Fitting a small binder to a Streptomyces arylamine N-acetyltransferase

A tryptophan on one of the target's strands lies where a loop and a helix of the binder come together. The target is an arylamine N-acetyltransferase family protein from Streptomyces, and the binder is a 63-residue miniprotein that reaches it with two helices and an extended strand. All structures and outcomes here are computed, and no affinity has been measured.

Target sequence: MLSASKTQQYLRRLGLPAPRAPSVAGLFALHRAHVEQVPYETLEIQLGRPTTVDPYESADRIMRGRGGYCYHLNGAFATLLTTLGYEVQWHVAGLQPDAGMPAGANGNHVALTVECEGRTWFADVGLADALHEPMPLREGTYQQGLMTFGLRPSAAEPGGWRFDHDPKDPSREWTS

Starting binder: LAEYIRAAIRGDASSDVVIGPPLTPEQTAFLFRFASAVTRGDEDEIRELERRAPEVVPFIPRR

Here is the predicted structure of the unmutated complex.
Amino acid sequence: MLSASKTQQYLRRLGLPAPRAPSVAGLFALHRAHVEQVPYETLEIQLGRPTTVDPYESADRIMRGRGGYCYHLNGAFATLLTTLGYEVQWHVAGLQPDAGMPAGANGNHVALTVECEGRTWFADVGLADALHEPMPLREGTYQQGLMTFGLRPSAAEPGGWRFDHDPKDPSREWTS
Amino acid sequence: LAEYIRAAIRGDASSDVVIGPPLTPEQTAFLFRFASAVTRGDEDEIRELERRAPEVVPFIPRR
Repeated sequence: MLSASKTQQYLRRLGLPAPRAPSVAGLFALHRAHVEQVPYETLEIQLGRPTTVDPYESADRIMRGRGGYCYHLNGAFATLLTTLGYEVQWHVAGLQPDAGMPAGANGNHVALTVECEGRTWFADVGLADALHEPMPLREGTYQQGLMTFGLRPSAAEPGGWRFDHDPKDPSREWTS
Repeated sequence: LAEYIRAAIRGDASSDVVIGPPLTPEQTAFLFRFASAVTRGDEDEIRELERRAPEVVPFIPRR
């Protein structure tokens, strides 16, 4: 759990007032602000200035104006959400490669679901070019701005889900 | 597992995501410790954690 002081600092970093209680509107606002304000970055790692991905250390990094990759970003975000009273679940996940890595939830990514107002929400602030706001964890096609996303049961991970970026792109075949 | 995380850090994967099962608290702590070791380049810890991975997170593909 973050201290009250650090929670306030994190919310200031996102440009948000403290919400009073968990709500879908609050979750959406937090997610949007995080994606808009906190960069996906790996430069420090590549320059030999490594970090941990400990969720509390990642939150401190974000409060200082830095970003990270998926473990940093979703780690910190989950800690903030949990501190604010949201019911957060961690999921093993996998960014899907074009080649060379196993398909499925291979552990190169972590994702979140949040139970709020009687629905399970897929949340992920750790993607470089994707999810702006949460979406229902339910099969469908979803529009966020000009982007169209797909969510469907995974063929590669029984009982899991596949999130697809831009399912209507003519250069991409939607397969499961 | 270490090579999967390194590939993500290098940007060698798309934004399409497969979302797997919920993690227990033990499995979550393990994955964050593993990813932290990879991010720091702590090869001794990576080797130890890879040895333990089949027991803690058996659903992750090996190699």

Each round alters the best design so far, called the reference, and is compared with it. Changed residues always belong to the binder, and the partners they touch belong to the target.

Round 1 makes the change Asp12Glu, in a loop where the aspartate only grazes target Pro97 and Met101. Predicted affinity is about the same, and the starting design remains the reference. Glutamate merely brushes Asp98, so the extra length seems to find nothing useful.

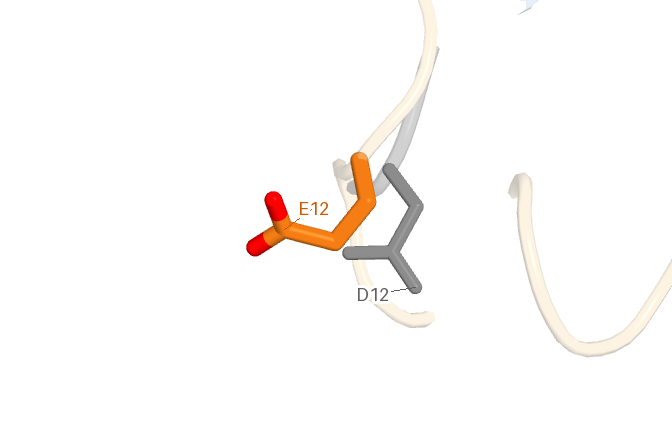
Asp12Glu, with no target residue near enough to draw; close-ups show old side chains in gray, new ones in orange and target residues in blue. Each close-up shows one of several predicted models, with close polar atoms joined by dashes; some don't hold up in repeat predictions, and the text doesn't count them.

Round 2 combines Val18Ile, Pro21Arg and Arg40Lys. Val18 pairs its backbone with target Gly94 and rests against Gln96, Gly104, Ala105 and Glu157. Pro21 touches Val92 and Glu157, while Arg40 skims Pro50, Thr51 and Thr52. The trio is predicted to improve binding and becomes the reference. Ile18 adds Arg162, Lys40 settles against the three residues arginine skimmed, and Arg21 keeps only a backbone bond to Val92. Closer packing may explain the gain, though no single change can claim it.

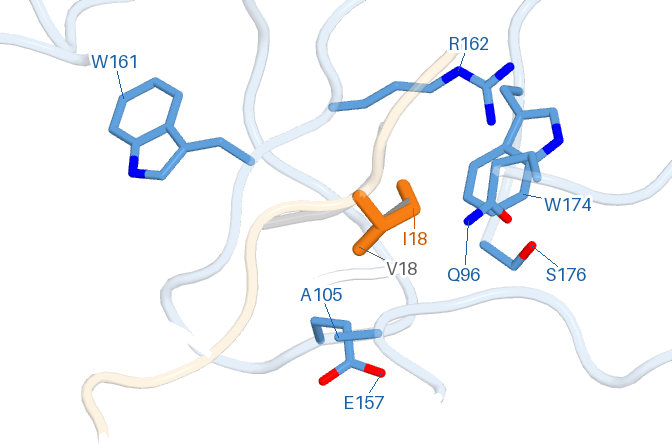
Val18Ile among target Gln96, Ala105, Glu157 and Arg162.

Round 3 tries Ala8Val in the first helix, where alanine touches target Asn108. Predicted affinity is higher, and valine is carried forward. It keeps Asn108 and also reaches Leu95, so its two extra methyl groups probably fill a small hydrophobic gap.

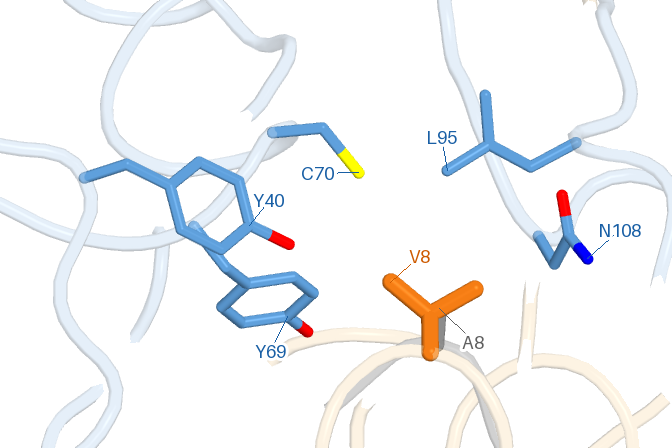
Ala8Val beside target Tyr69, Leu95 and Asn108.

Next door, round 4 makes Ile9Lys, replacing a side chain that lies against target Ile45 and Tyr69. This is predicted to destabilize the complex and is dropped. Lysine holds Ile45 but loses Tyr69, as does the packing of binder Thr39. A flexible, charged chain is likely a poor cover for this greasy patch.

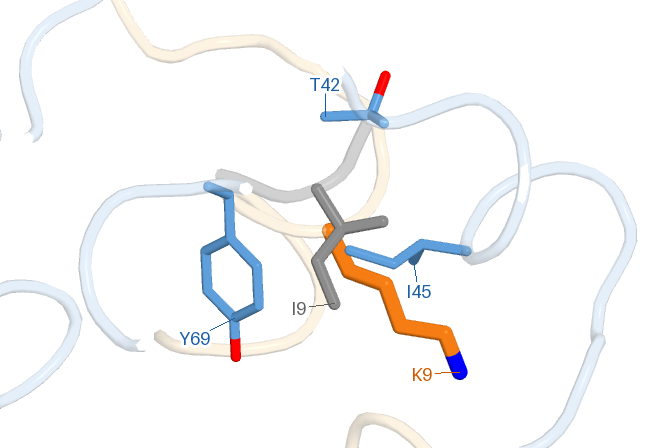
Ile9Lys near target Thr42, Ile45 and Tyr69.

Round 5 brings Leu1Asn, Val8Leu and Leu23Tyr. Leu1 touches target Gly107, Val8 meets Leu95 and Asn108, and Leu23 lies across Trp90, His91 and Val92. Predicted affinity is far lower, so the reference stands. Asn1 has no lasting partner, Leu8 keeps valine's contacts, and Tyr23 loses the packing on Trp90 and a backbone bond to Gln89. The larger residues may fit badly, but their effects cannot be separated.

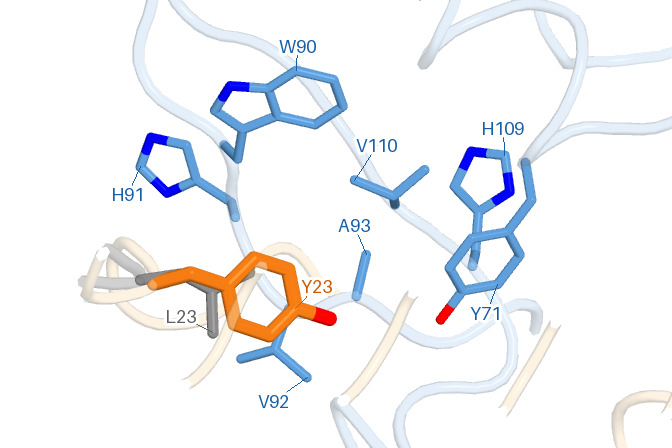
Leu23Tyr with target Trp90, His91 and Val92.

Round 6 pairs Pro22Val with Lys40Arg. The proline rests on target Gln89 and His91, the lysine on Pro50, Thr51 and Thr52. Predicted binding hardly moves, and neither change is kept. Valine preserves both of proline's contacts, while arginine sits more loosely, which suggests that lysine's packing is not critical.

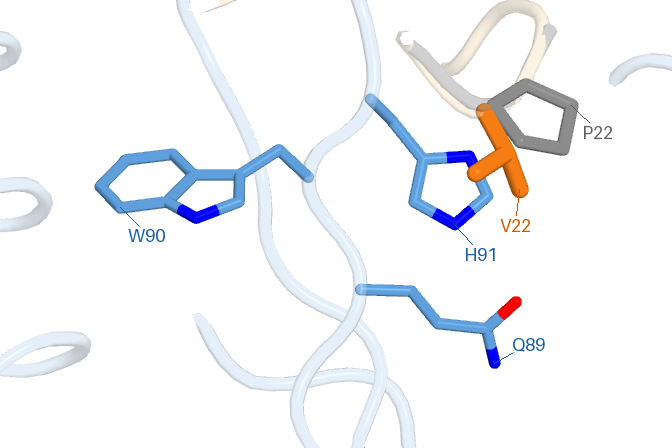
Pro22Val next to target Gln89, Trp90 and His91.

In round 7 the changes are Asp16Glu, Phe32Asp and Ala35Phe. Asp16 bonds to target Gln96 and His165 and forms a salt bridge with Arg172. Phe32 nestles among Val53, Pro55, Tyr71, Gly75, Trp90 and Val110, and Ala35 touches Tyr71. The set is predicted to impair binding severely and is discarded. Glu16 switches its salt bridge to Arg162, and Phe35 gains neighbors, but Asp32 keeps only Val53 and adds a bond to the Asp54 backbone. Trading a ring for a charge in a hydrophobic pocket is the likeliest cost.

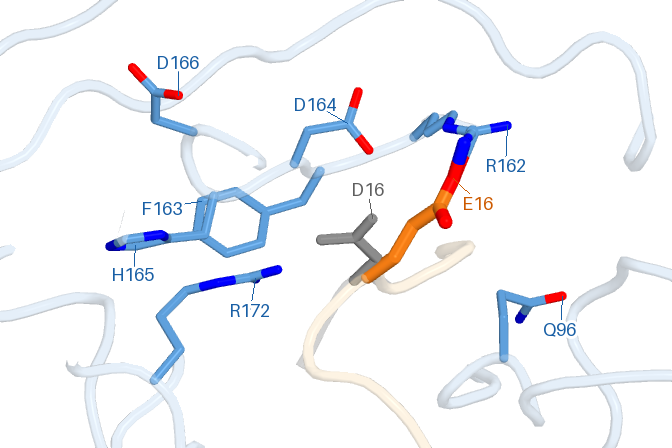
Asp16Glu among target Gln96, Arg162, Asp164, His165 and Arg172.

Round 8 tests Gly20Pro and Leu23Phe. Gly20 hydrogen-bonds through its backbone to target His91 and Val92, and Leu23 both bonds to and leans on Trp90. Predicted affinity drops steeply, and the pair is rejected. No reliable binding arrangement emerges, so there are no new contacts to read. Proline lacks a backbone NH and could disrupt strand pairing, while phenylalanine could crowd its site.

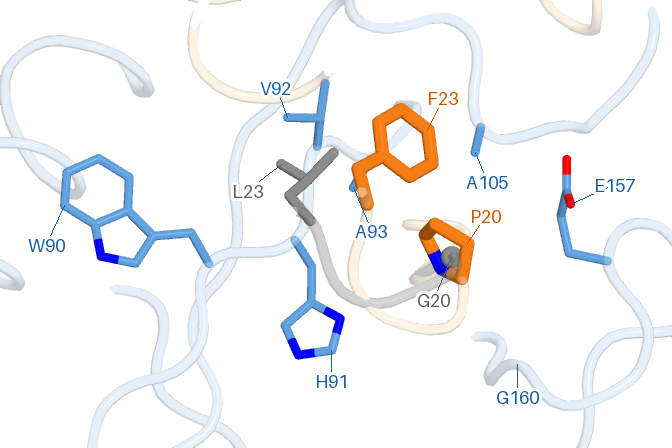
Gly20Pro and Leu23Phe near target Trp90, His91, Val92 and Glu157.

Round 9 introduces Ala13Val, Ser15Asp and Thr28Arg. Ala13 touches target Leu95, Ser15 hovers near Leu127, Ala128 and Asp129, and Thr28 meets Trp90. Together they are predicted to stabilize the complex, giving a new reference. Val13 adds Gln96, Arg28 stays on Trp90, and Asp15 bonds to the backbone of Ala128 and Asp129, despite the latter's like charge. Any of the three could contribute.

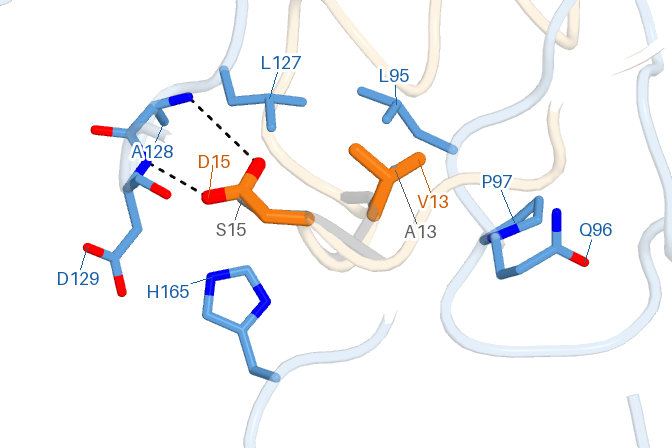
Ser15Asp and Ala13Val with target Leu95, Gln96, Ala128 and Asp129.

Round 10 makes Tyr4Ser, Val17Met and Arg28Gly. Tyr4 covers target Met101, Pro102 and Asn106, Val17 sits against Leu127 and Phe163, and Arg28 lies on Trp90. Predicted affinity is lower, and the reference is retained. Ser4 bonds to Asn106 and Asn108, Met17 reaches additional residues including Phe122, and Gly28 nearly loses Trp90. Those new contacts may not repay the removal of two large side chains, and glycine also tends to weaken a helix.

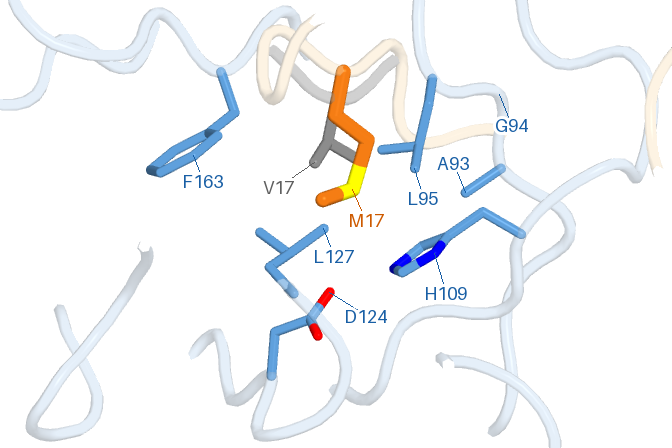
Val17Met among target Ala93, Leu95, His109, Leu127 and Phe163.

Round 11 groups Glu3Leu, Asp12Thr and Pro22Ala. Glu3 grazes target Met101, Asp12 now shares a backbone bond with Asp98, and Pro22 touches Gln89 and His91. These changes are predicted to impair binding and are set aside. Leu3 remains peripheral, Thr12 loses the bond, and Ala22 trades its packing for a backbone bond to His91. The lost packing may matter, since valine preserved it in round 6.

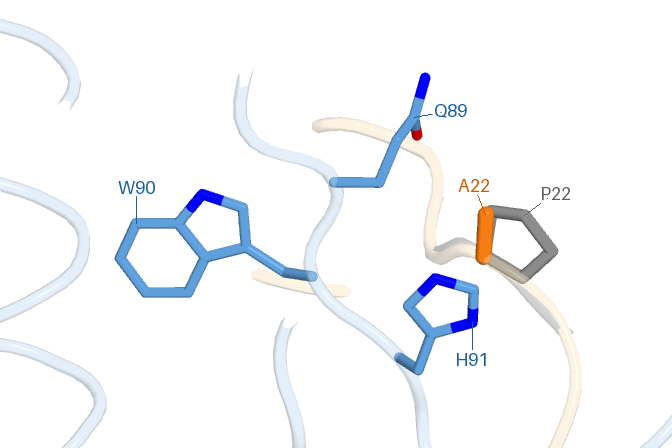
Pro22Ala beside target Gln89, Trp90 and His91.

Round 12 revisits Asp12Glu, with the aspartate backbone-bonded to target Asp98. Predicted affinity is essentially level, and the reference holds. Glutamate only brushes Pro97 and Asp98, so that bond appears dispensable.

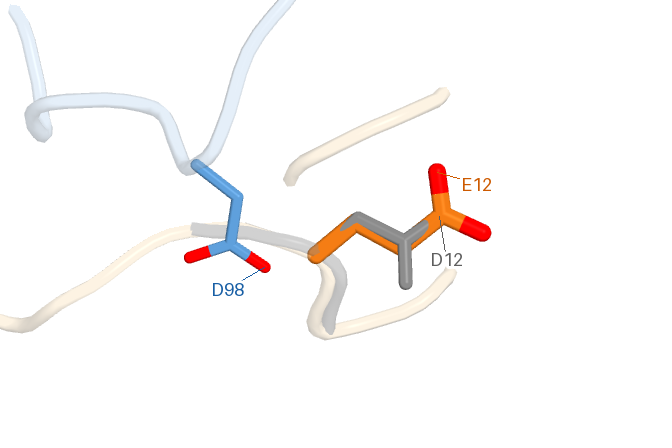
Asp12Glu near target Asp98.

Round 13 combines Leu1Asn and Ala53Leu. Leu1 touches target Gly107, while binder Ala53, in the third helix, has no steady partner. The pair is predicted to improve binding and becomes the reference. Neither new residue holds on to the target, and although binder Asp16 gains packing on Gln96, the contacts offer no clear explanation. The result does suggest that Asn1 was not the main problem in round 5.

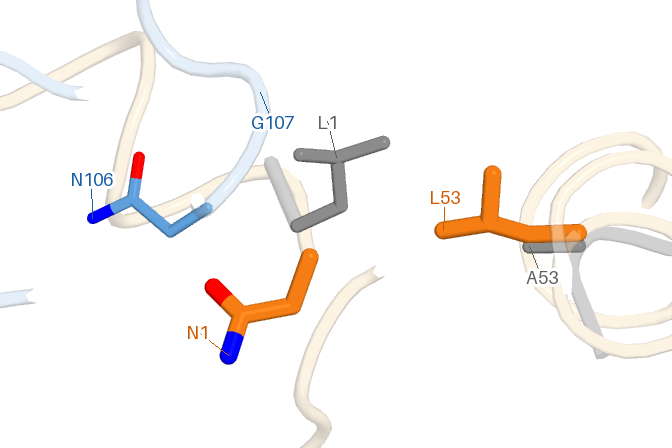
Leu1Asn and Ala53Leu, with target Asn106 and Gly107.

Round 14 alters the second helix with Leu31Tyr, Phe32Met and Ser36Asn. Leu31 skims target Tyr71 and Val92, Phe32 occupies its pocket, and Ser36 touches Thr52 and bonds to the Val53 backbone. This is predicted to destabilize the complex greatly and goes no further. Asn36 keeps the bond and Tyr31 reaches Val92 and Gly107, but Met32 loses Gly75 and Val110. Binder Arg21 also loses its backbone bond to Val92. Methionine may fill the pocket less well than a ring, or Tyr31 may disturb the strand.

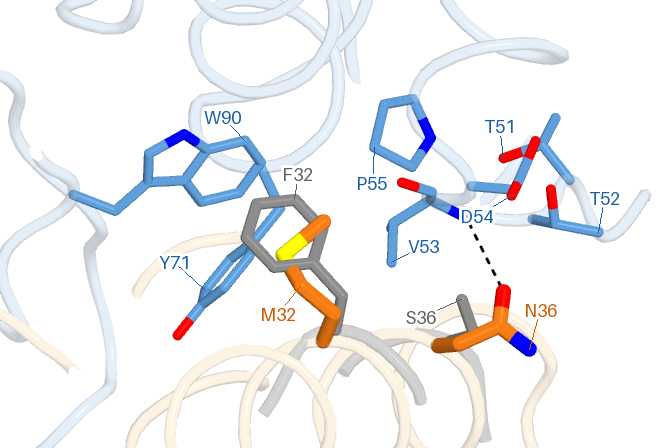
Phe32Met and Ser36Asn among target Thr52, Val53, Pro55, Tyr71 and Trp90.

Round 15 tries Ile18Met and Pro22Phe. Ile18 is surrounded by target Gln96, Gly104, Ala105, Glu157 and Arg162, and Pro22 rests on Gln89 and His91. Predicted affinity is much lower, so both are dropped. The model finds no dependable placement for the binder. Losing a branched, strand-favoring residue or adding a bulky ring could be responsible.

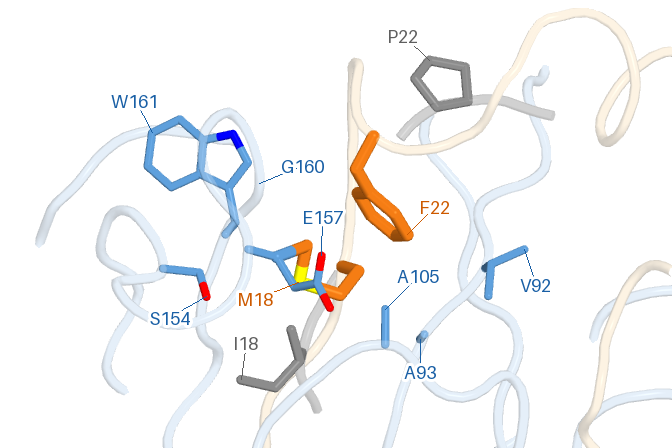
Ile18Met and Pro22Phe with target Val92, Ala105, Glu157 and Trp161.

Round 16 makes Asp15Glu, where the aspartate bonds to the backbone of target Ala128 and Asp129. Predicted binding is much the same, and aspartate stays. Glutamate keeps both bonds and adds contacts with Leu127 and His165, while binder Ser14 loses a bond to Gln96. The gains and losses may cancel.

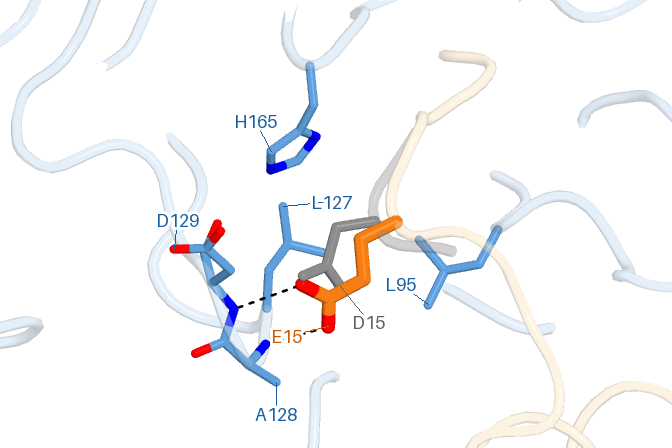
Asp15Glu beside target Leu127, Ala128, Asp129 and His165.

Round 17 brings Tyr4Ile, Gly20Arg and Pro22Asp. Tyr4 touches target Asn106, Gly20 bonds to His91 and Val92, and Pro22 lies against Gln89 and His91. The combination is predicted to impair binding sharply and is rejected. Ile4 adds Asn108, and Arg20 gains a salt bridge to Glu157 but loses the His91 bond. Asp22 comes away, and binder Ile19 loses Ala111 and Phe122. The strand seems to shift, at a cost the salt bridge cannot cover.

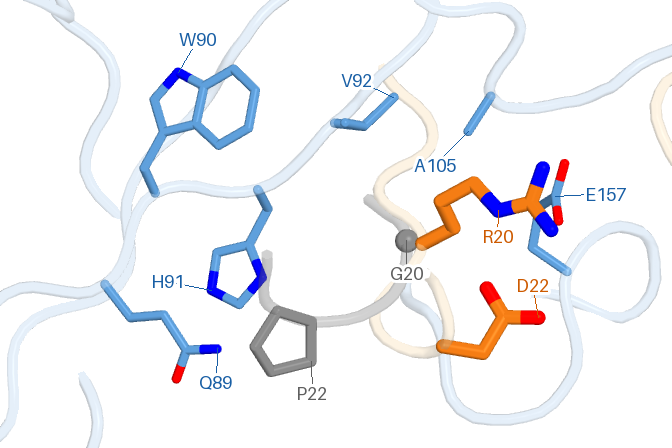
Gly20Arg and Pro22Asp near target Gln89, His91, Val92 and Glu157.

Round 18 tests Asp12Glu, Asp15Gly and Lys40Arg. Asp12 grazes target Pro97 and Asp98, Asp15 bonds to Ala128 and Asp129, and Lys40 touches Pro50 and Thr51. Predicted affinity barely changes, leaving the reference in place. All three replacements make only glancing contact. Since glycine gives up both bonds without evident cost, Asp15 may not have driven the gain in round 9.

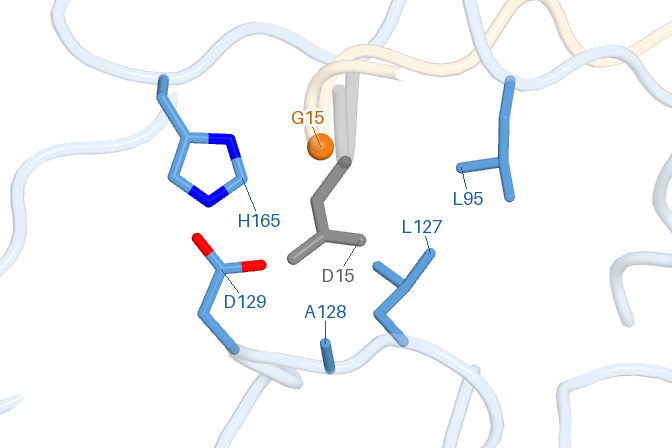
Asp15Gly with target Leu127, Ala128, Asp129 and His165.

Round 19 combines Arg21Tyr, Phe32Tyr and Ser36Thr. Arg21 pairs with target Val92, Phe32 fills the pocket by Tyr71 and Trp90, and Ser36 meets Thr52 and Val53. Predicted affinity is comparable, and the reference is unchanged. Tyr21 adds packing on Val92, and Thr36 a bond to Thr52. Tyr32 loses Val110 but keeps the other pocket contacts and bonds to the backbone of Tyr71 and Gly75, suggesting that either ring suits the site.

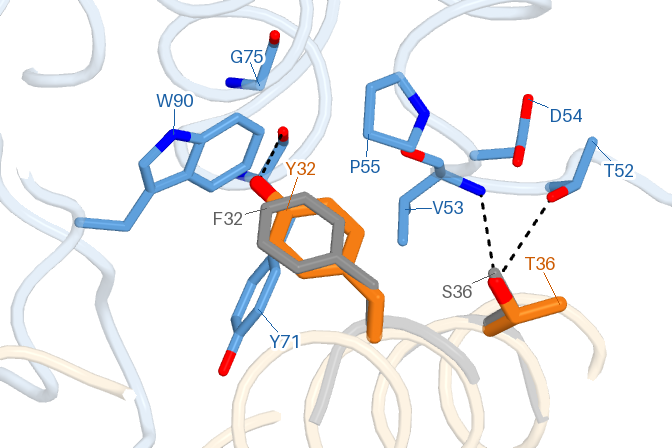
Phe32Tyr and Ser36Thr among target Thr52, Val53, Tyr71, Gly75 and Trp90.

The best design overall comes from round 13, with a confidently modelled interface and far higher predicted affinity than the start. It carries Leu1Asn, Ala8Val, Ala13Val, Ser15Asp, Val18Ile, Pro21Arg, Thr28Arg, Arg40Lys and Ala53Leu.

Final binder: NAEYIRAVIRGDVSDDVIIGRPLTPEQRAFLFRFASAVTKGDEDEIRELERRLPEVVPFIPRR

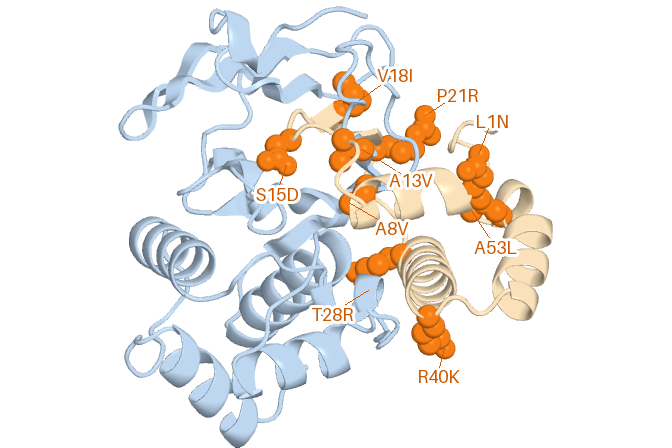
The final complex, with the target in pale blue, the binder in pale orange and side chains that differ from the start as orange spheres.

The predictions favor a binder whose strand pairs with target Val92 and Gly94 on one side and Trp161 and Phe163 on the other. That means branched hydrophobic residues at binder positions 17 to 19, glycine at 20, proline or valine at 22, and leucine at 23 against target Trp90. They also favor an aromatic ring at 32, in the pocket lined by target Val53, Pro55, Tyr71 and Trp90. In the first helix, valine at 8 and isoleucine at 9 cover target Leu95, Ile45 and Tyr69, and these two preferences rest on single changes. Binder positions 12, 15 and 40 appear more forgiving.

The predictions argue against a positive charge at 9 and, with less certainty because the changes came in groups, against losing the ring at 32, replacing Gly20 or putting aromatic bulk at 22 or 23. Extra hydrogen bonds and salt bridges do not reliably raise predicted affinity here, least of all when they come with a loss of snug packing.